# Fitting a minibinder around a tryptophan

A tryptophan sits at the center of this site on phosphoadenosine-phosphosulfate reductase. It projects from a helix of the target, and all three helices of the starting 64-residue minibinder reached it. The structures and outcomes described here all came from computer predictions, evaluated where the two proteins meet, and none was measured.

Target sequence: MSIAEDLQQKIDRAIIRLKNFEPEEGYYLAFSGGKDSQCIYHLAKRGNVKFDAHYSVTSVDPPEVVRFIKRQYPDVIFNYPRDKDGNRVTMWNLIQRNSTPPTRLVRYCCRALKENGGVGRVVVTGVRWAESVRRAANQDLLQIRGKPRSSQKLADAMGLEYQITKFNSIVLNDDNDISRRFVEQCYRTCKVMVNPIIDWTDDDVWTYLNDVEDVRHCELYDRG

Starting binder: MSMLERYRELARMLAKYYGEEFYDEMMALIDKFAESGSIDNLTDEQFAELNNLNDKYFEKYYLQ

Modelled complex:
């Protein structure tokens, strides 16, 4: 069974990215149960990168996703999001904050409930440009949220090139020793995300999962 | 849509996952908060009641 040389180069690059930013304690790997999170999970395993994988419980979680993760990825840790005061936060809280009908709010709840995960850790996610125009405009290999003035000052002092998104996050595409040191200095006080498959297409993801890893996927996230 | 209707709709949606016992308990709690006049601005304690009940059923049906 042959792998296209193009995909193999992308696999190798993703593993290099993961190794470059690997913290001493390992990554916090954001695992939604979807195809992209499966990719980064298996890429981290293949590259012998240290990580612990986490699923954020929203209370509106589809049974198919929860059962899939429990059965196929039993080492994934289920986190129950809490606010800064330690209070449990679910969809029930978010209904008060949003005028959108509850049936549509499921698609919007992920941001608030998942963004509190990985505090003080380097987070790895399956974010890709090909997912949407919004992702292509606002995401890159590295994303830093929080304390934008101090993060900018540090990046400027280190000579890094970066962009500031309309959401006041810093994004950059460097995967060198300078960007590694920048991440090491930031991640205890800012939310730092590493997106190792940022440049993968949908075809790259499916070919990797089906032909390279030969793993099952959750039918809820299946395109058909 | 009123806040009461929004909470009731969420309970109905989740009852498809958690069943009739969940629905009955959750609706009783929602109606209790509606009768007290607090449904438009629930307290942290009231959210804790909703969240704890939901997590009880989540763990019962998916993790045990």
């Amino acid at each position: 069974m042959s792998i296209a040389e193009d995909l193999q180069q992308k696999i190798d690059r993703a593993i290099i990215r993961l190794k470059n930013f690997e913290p001493e304690e390992g990554y916090y790997l954001a695992f939604s149960g979807g195809k992209d999170s499966q990719c980064i999970y298996h890429l981290a395993k293949r590259g012998n990168v240290k990580f612990d994988a986490h699923y954020s419980v929203t209370s509106v979680d589809p049974p198919e996703v929860v059962r899939f993760i429990k059965r196929q990825y039993p080492d994934v840790i289920f986190n129950y999001p809490r606010d800064k005061d330690g209070n449990r936060v679910t969809m029930w809280n978010l209904i008060q904050r949003n005028s959108t009908p509850p049936t549509r709010l499921v698609r919007y709840c992920c941001r608030a409930l998942k963004e509190n995960g990985g505090v003080g850790r380097v987070v790895v996610t399956g974010v890709r440009w090909a997912e949407s125009v919004r992702r292509a405009a606002n995401q890159d290999l590295l994303q830093i949220r929080g304390k934008p003035r101090s993060s900018q000052k540090l990046a400027d002092a280190m000579g890094l090139e970066y962009q500031i998104t309309k959401f006041n996050s810093i994004v950059l595409n460097d995967d060198n020793d300078i960007s590694r040191r920048f991440v090491e200095q930031c991640y205890r006080t800012c939310k730092v995300m590493v997106n190792p498959i940022i440049d993968w297409t949908d075809d790259d993801v499916w070919t990797y999962l089906n032909d390279v890893e030969d793993v099952r996927h959750c039918e809820l996230y299946d395109r058909g | 849509m009123s806040m009461l209707e929004r909470y009731r709709e969420l309970a109905r949606m989740l009852a498809k996952y958690y069943g009739e016992e969940f629905y009955d308990e959750m609706m009783a709690l929602i109606d209790k908060f509606a009768e007290s006049g607090s449904i438009d601005n629930l307290t942290d304690e009231q959210f804790a009641e909703l969240n704890n009940l939901n997590d009880k059923y989540f763990e019962k049906y998916y993790l045990q």

That tryptophan is target W92. The binder's first helix also lay along the target loop around P102, while its third ran past target R88 toward a largely nonpolar patch of V57, V66, F78 and Y80. Each design was made from the best design so far and compared with it. Changes always refer to the binder.

## The rim around target W92

The first design combined M3F, F47L and Q64R. Binder M3 had touched target I95 and Q96, F47 had rested against target W92, N93 and Q96, and the terminal Q64 had no stable partner. The calculation had no real preference, so the start was kept. F3 held the same neighbors, R64 found none, and the smaller L47 only grazed the old ring's partners.

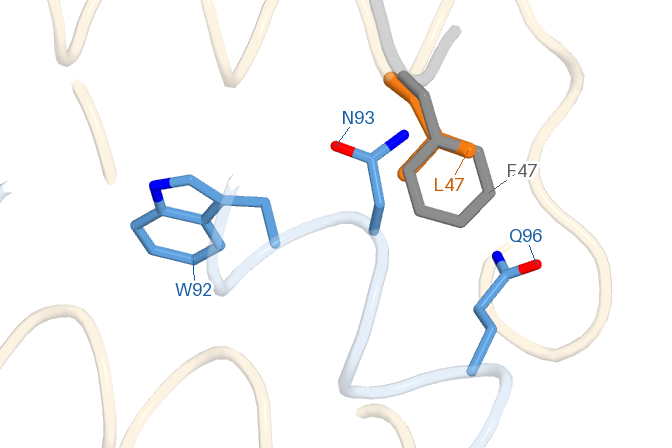
F47L beside target W92, N93 and Q96, with the old side chain in gray, the new one in orange and target residues in blue. Each close-up shows one of several predicted models, with close polar atoms joined by dashes; some don't hold up in repeat predictions, and the text doesn't count them.

Next came R6S, E9V and M26K. R6 had hydrogen-bonded to the backbone of target N98, S99 and T100, E9 had touched target P102 and T103, and M26 had met target W92. The result was about level. S6 and V9 reached only P102, while K26 still touched W92. The arginine's bonds appeared dispensable here, though a new bond from binder Y7 to the W92 backbone may have compensated.

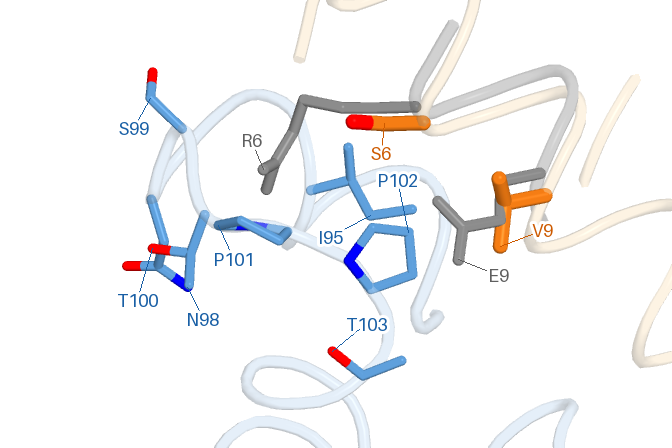
R6S and E9V along the target stretch from N98 to T103.

## The aromatic residues of the third helix

F47W and F58Y altered two rings, one beside target W92 and the other nestled among target V57, D61, V66, F78 and Y80. The calculation disfavored the pair. W47 kept its neighbors, but Y58 touched only target V57 and S59. The added hydroxyl may have suited the nonpolar patch poorly, although the larger W47 could also have contributed.

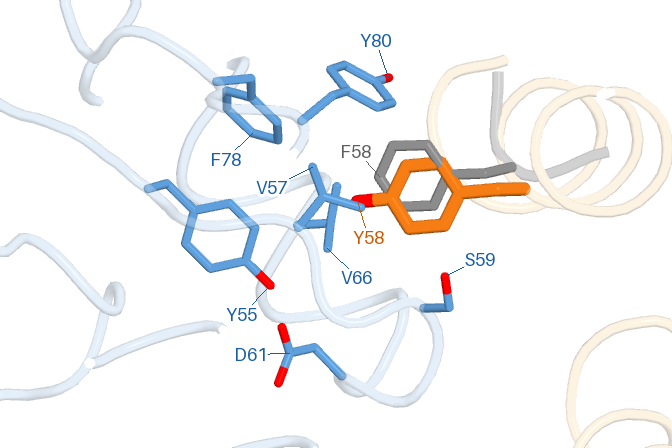
F58Y among target V57, S59, D61, V66, F78 and Y80.

F58A took the ring out of that patch, and L63M replaced a leucine that touched target F78. This design was disfavored. A58 made no lasting contact, M63 just brushed target R71, and binder D55 and E59 lost hold of target Y80. A methyl group was probably too small to fill the space.

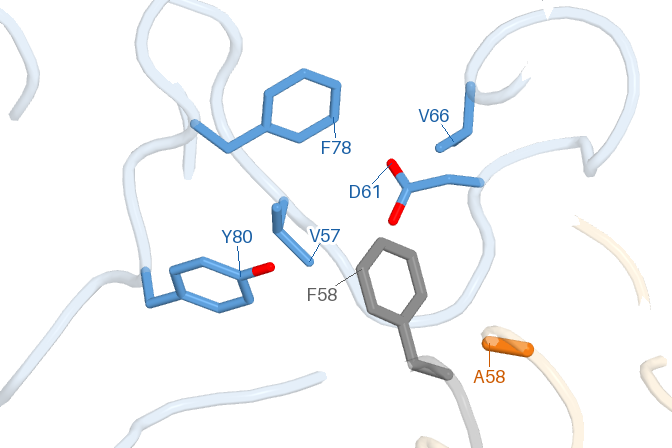
F58A facing target V57, D61, V66, F78 and Y80.

Another design paired F58D, in the same patch, with D44H, where the aspartate had grazed target N87. It too was disfavored. H44 stayed peripheral, D58 had no steady partner, and binder N51 let go of target R88. A short, charged side chain would be expected to fit badly among nonpolar groups and near target D61.

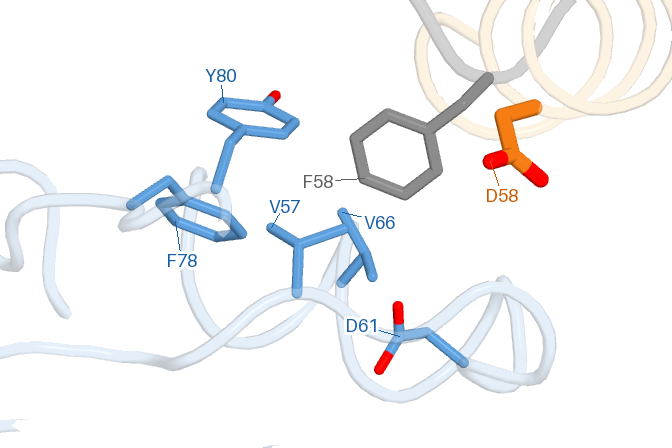
F58D with target V57, D61, V66, F78 and Y80.

## Along the first helix and its neighbors

Y7L replaced a ring lying against target W92 and I95, while F47Y added a hydroxyl to the ring beside target W92, N93 and Q96. The calculation found little difference. L7 kept only W92, and Y47 gained a hydrogen bond to Q96 as the binder's L42 backbone lost one, which may have been an even trade.

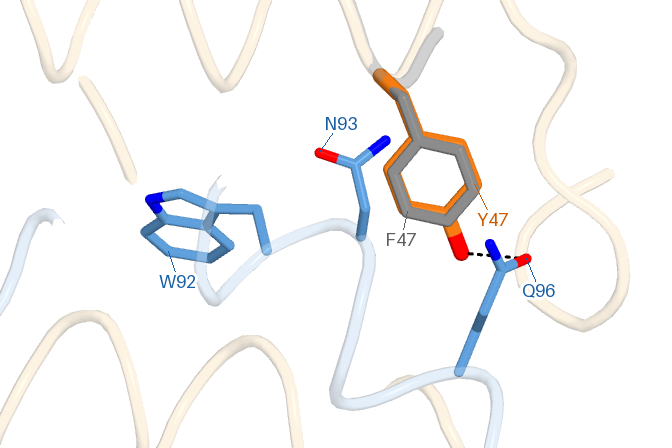
F47Y next to target W92, N93 and Q96.

M13L and D55Q followed. M13 had touched target T103 and V106, and D55 had met target Y80 and formed a salt bridge with target R88. Again the design was neither favored nor disfavored. L13 retained T103, and Q55 hydrogen-bonded to R88, suggesting that a neutral polar group could stand in for the charge.

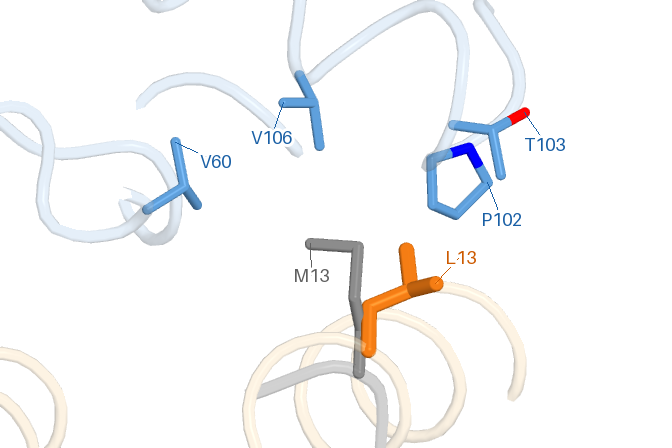
M13L near target V60, P102, T103 and V106.

E9M replaced the glutamate against target P102 and T103, and L50I reshaped a leucine touching target W92. The calculation favored this design, and both changes were carried forward. M9 lay against P102 and I50 stayed on W92. Farther away, binder N54, Y61 and Y62 gained hydrogen bonds to target S59, R67 and D61, respectively. Methionine may suit a proline ring better than a carboxylate does, or isoleucine may have reseated the third helix, but their effects could not be separated.

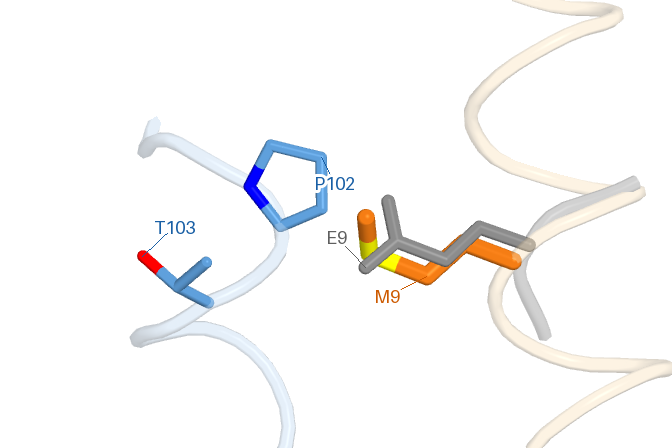
E9M beside target P102 and T103.

## The third helix and the binder's core

F58R and Y62W were tried together. F58 now touched target V57, V66 and Y80, while Y62 covered target P62, P63 and V66 and bonded to the target D61 backbone. The pair was disfavored. R58 still reached V57 and Y80 but brought its positive charge close to target R88, a plausible penalty. W62 kept only V66.

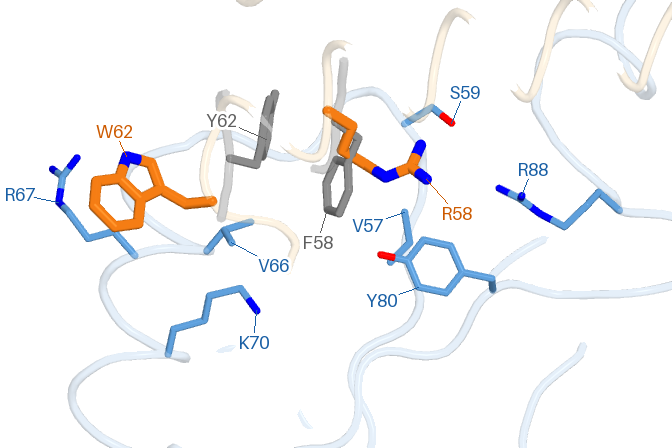
Y62W and F58R with target V57, V66, Y80 and R88.

F47L returned with I50M and L63Q. Both F47 and I50 had bordered target W92, and L63 had touched target F78. The calculation disfavored the combination. M50 stayed on W92, but L47 held only target N93 and Q63 had no regular contact. Since F47L had been tolerated earlier, its companions may have mattered as much.

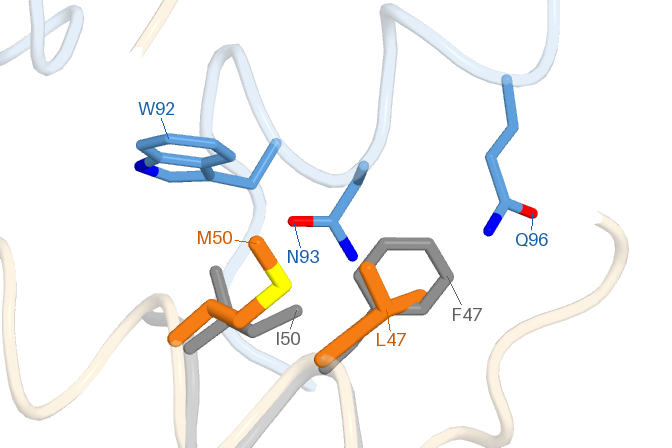
F47L and I50M around target W92, N93 and Q96.

M26D replaced the second helix's methionine against target W92, and Q64W enlarged a terminal residue that had skimmed target R67 and R71. This was strongly disfavored. The prediction settled on no reliable arrangement of the two proteins, so there were no contacts to explain the result. A negative charge in the nonpolar cluster around W92 is one suspect.

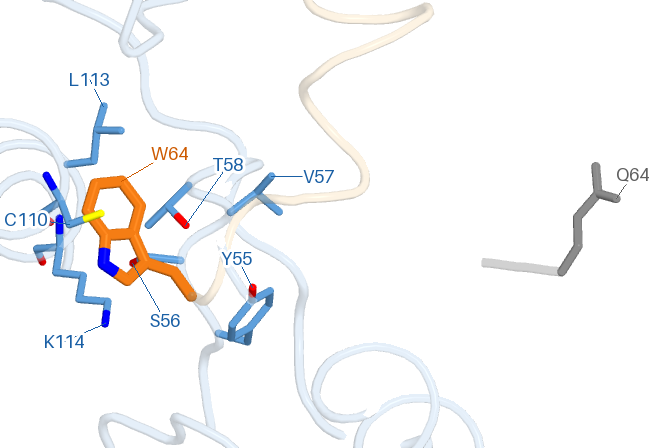
Q64W, with the variant laid onto the earlier design's pose, near target Y55, V57, T58, L113 and K114.

M26Q and I30N made two neighbors of target W92 polar, while F58Y revisited the patch at target V57, V66 and Y80. The design was disfavored. Q26 still met W92, but N30 did not. Y58 again left V66 and Y80 for target S59, this time hydrogen-bonding to target D61. The new bond seemingly did not repay the lost nonpolar contact.

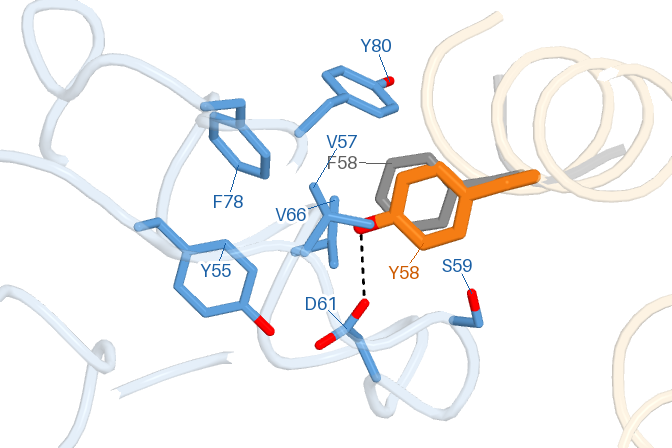
F58Y near target V57, S59, D61, V66 and Y80.

## The side facing target Q96

D40E lengthened a loop residue at the fringe of target Q96, and F47I replaced the ring against target W92, N93 and Q96. The calculation disfavored them. E40 remained marginal, I47 lost W92, and the binder's L42 backbone no longer bonded to Q96. Isoleucine may have lacked the reach to span this surface.

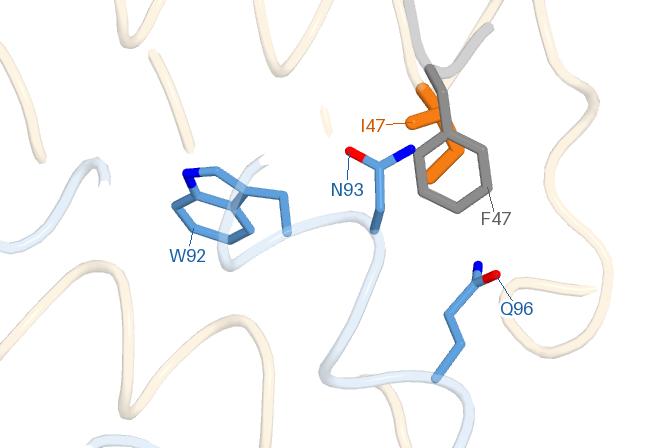
F47I facing target W92, N93 and Q96.

The same F47I then joined D44P, at the edge of target N87, and I50L, which restored the original leucine beside target W92. This was also disfavored. P44 had no stable partner, L50 kept W92, and I47 touched only target N93. The L42 bond to target Q96 vanished again, consistent with a poor fit for isoleucine, though reversing L50I may have cost something too.

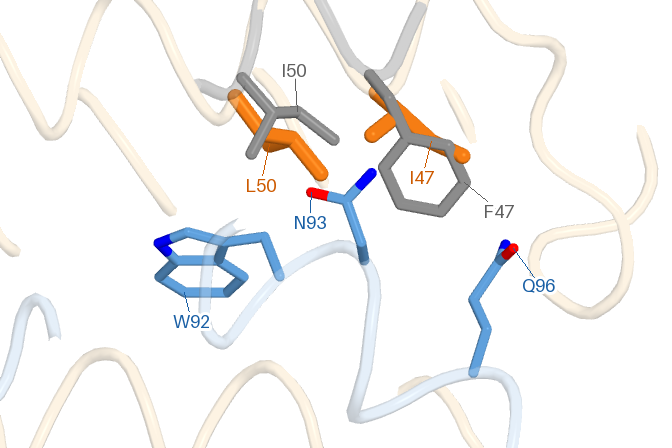
F47I and I50L beside target W92, N93 and Q96.

M26F and F47L added a ring on one side of target W92 and removed one on another. The design came out roughly even with the best design so far. F26 touched W92, and L47 held both W92 and target Q96. Leucine could apparently serve at position 47 in some surroundings.

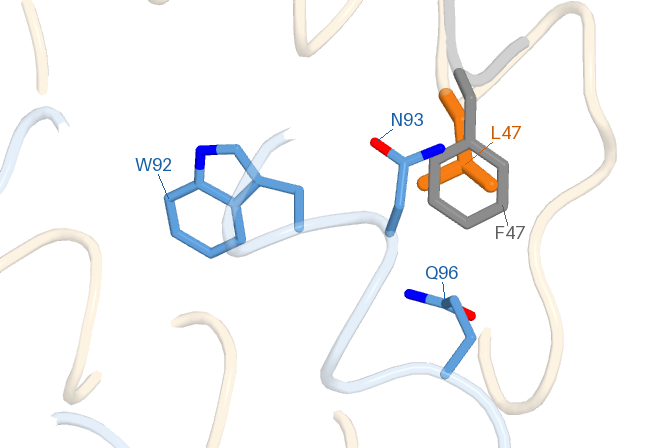
F47L with target W92, N93 and Q96.

## Between target W92 and the helix at V66

I50F, Y61K and Y62N came together. I50 had touched target W92, the Y61 backbone had bonded to target R67, and Y62 had covered target P62, P63 and V66. The calculation disfavored the set. F50 stayed on W92 and K61 met P63, but N62 kept only V66, and the bonds to R67 and the target D61 backbone were lost. Asparagine may have been too small for this surface.

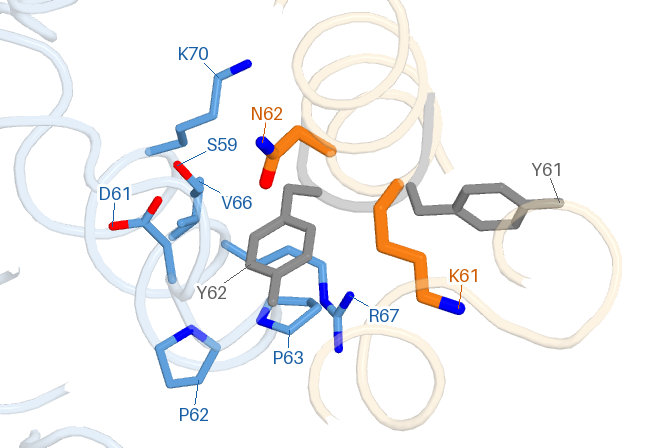
Y62N and Y61K near target D61, P62, P63, V66 and R67.

N54H, Y61A and Y62W changed the same region. N54 had hydrogen-bonded to target S59 and W92, while the two tyrosines had held target R67 and the stretch from D61 to V66. This design was favored, and all three changes were kept. H54 lay against S59 and W92 and preserved the bond to W92. A61 touched target P63 and kept the backbone bond to R67. W62 spread across target V66, R67 and K70, its backbone bonding to target R71.

Tryptophan's broad face suits the long nonpolar stems of arginine and lysine. Y62W had not made those contacts alongside F58R, so it may have needed F58 or the smaller A61 beside it. No one change could be given the credit.

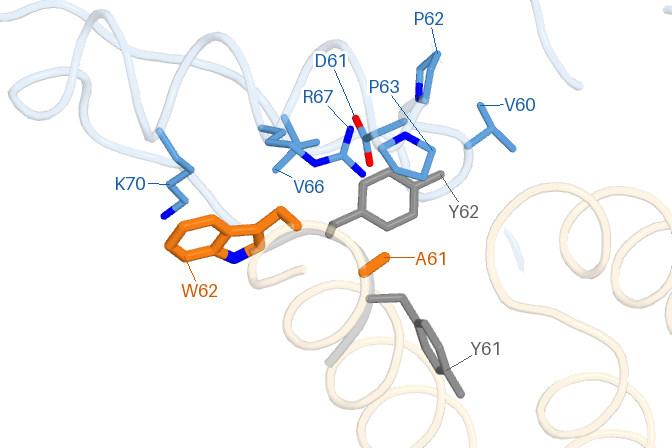
Y62W and Y61A against target P63, V66, R67 and K70.

L10K, L42G and F47L altered the surroundings of target W92. L10 had nestled against target M91, W92 and I95, the L42 backbone had bonded to target Q96, and F47 had spanned W92, N93 and Q96. The calculation strongly disfavored the result. K10 kept its neighbors and G42 kept the bond, but L47 made only glancing contact, and binder L14 and Y17 lost target V60. Placing a charge in a nonpolar pocket was a likely cost, and glycine may have loosened the binder's loop.

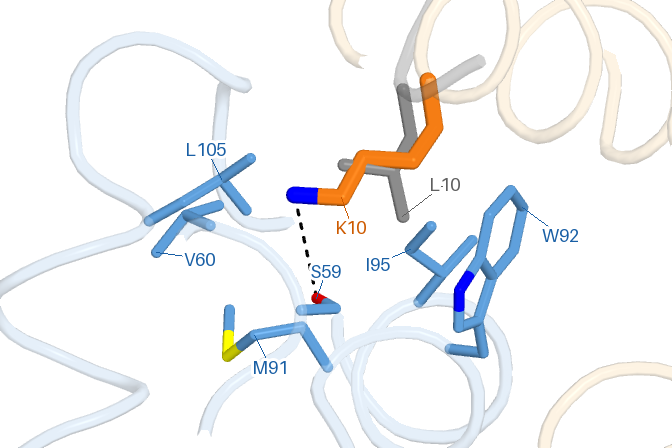
L10K among target V60, M91, W92 and I95.

## What this target wants

The best design overall carried E9M, L50I, N54H, Y61A and Y62W, and the calculation favored it over the start by a wide margin.

Final binder: MSMLERYRMLARMLAKYYGEEFYDEMMALIDKFAESGSIDNLTDEQFAEINNLHDKYFEKAWLQ

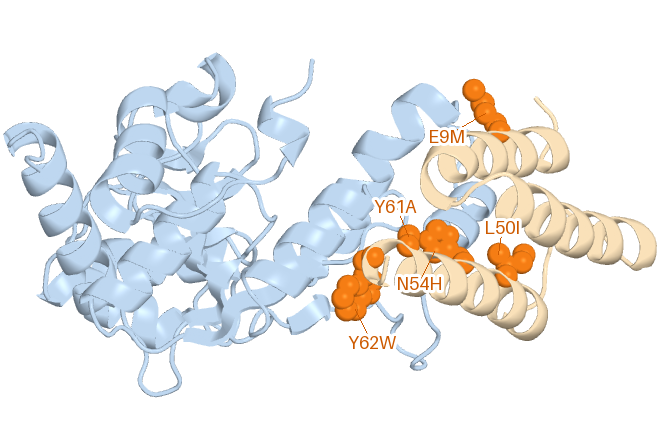
The whole final complex, with the target in pale blue, the binder in pale orange and the side chains that differ from the start as orange spheres.

The predictions favored a largely nonpolar collar around target W92, built from binder L10, M26, I30, F47 and I50, with H54 supplying a hydrogen bond. Position 47 tolerated tyrosine and sometimes leucine, while both designs with isoleucine there were disfavored. Phenylalanine was the preferred residue at position 58, as every design that replaced it fell behind. Toward the C-terminus, the favored combination placed a small residue at 61 and a large aromatic at 62, against target V66, R67 and K70.

The edges looked more forgiving, with substitutions tolerated at binder positions 3, 6, 13 and 55, and methionine at 9 part of a favored pair. The predictions argued against small, polar or charged replacements at 58 and, less certainly, against lysine at 10 or aspartate at 26, although lysine at 26 was tolerated. Because changes always came in groups, each of these preferences remains an inference.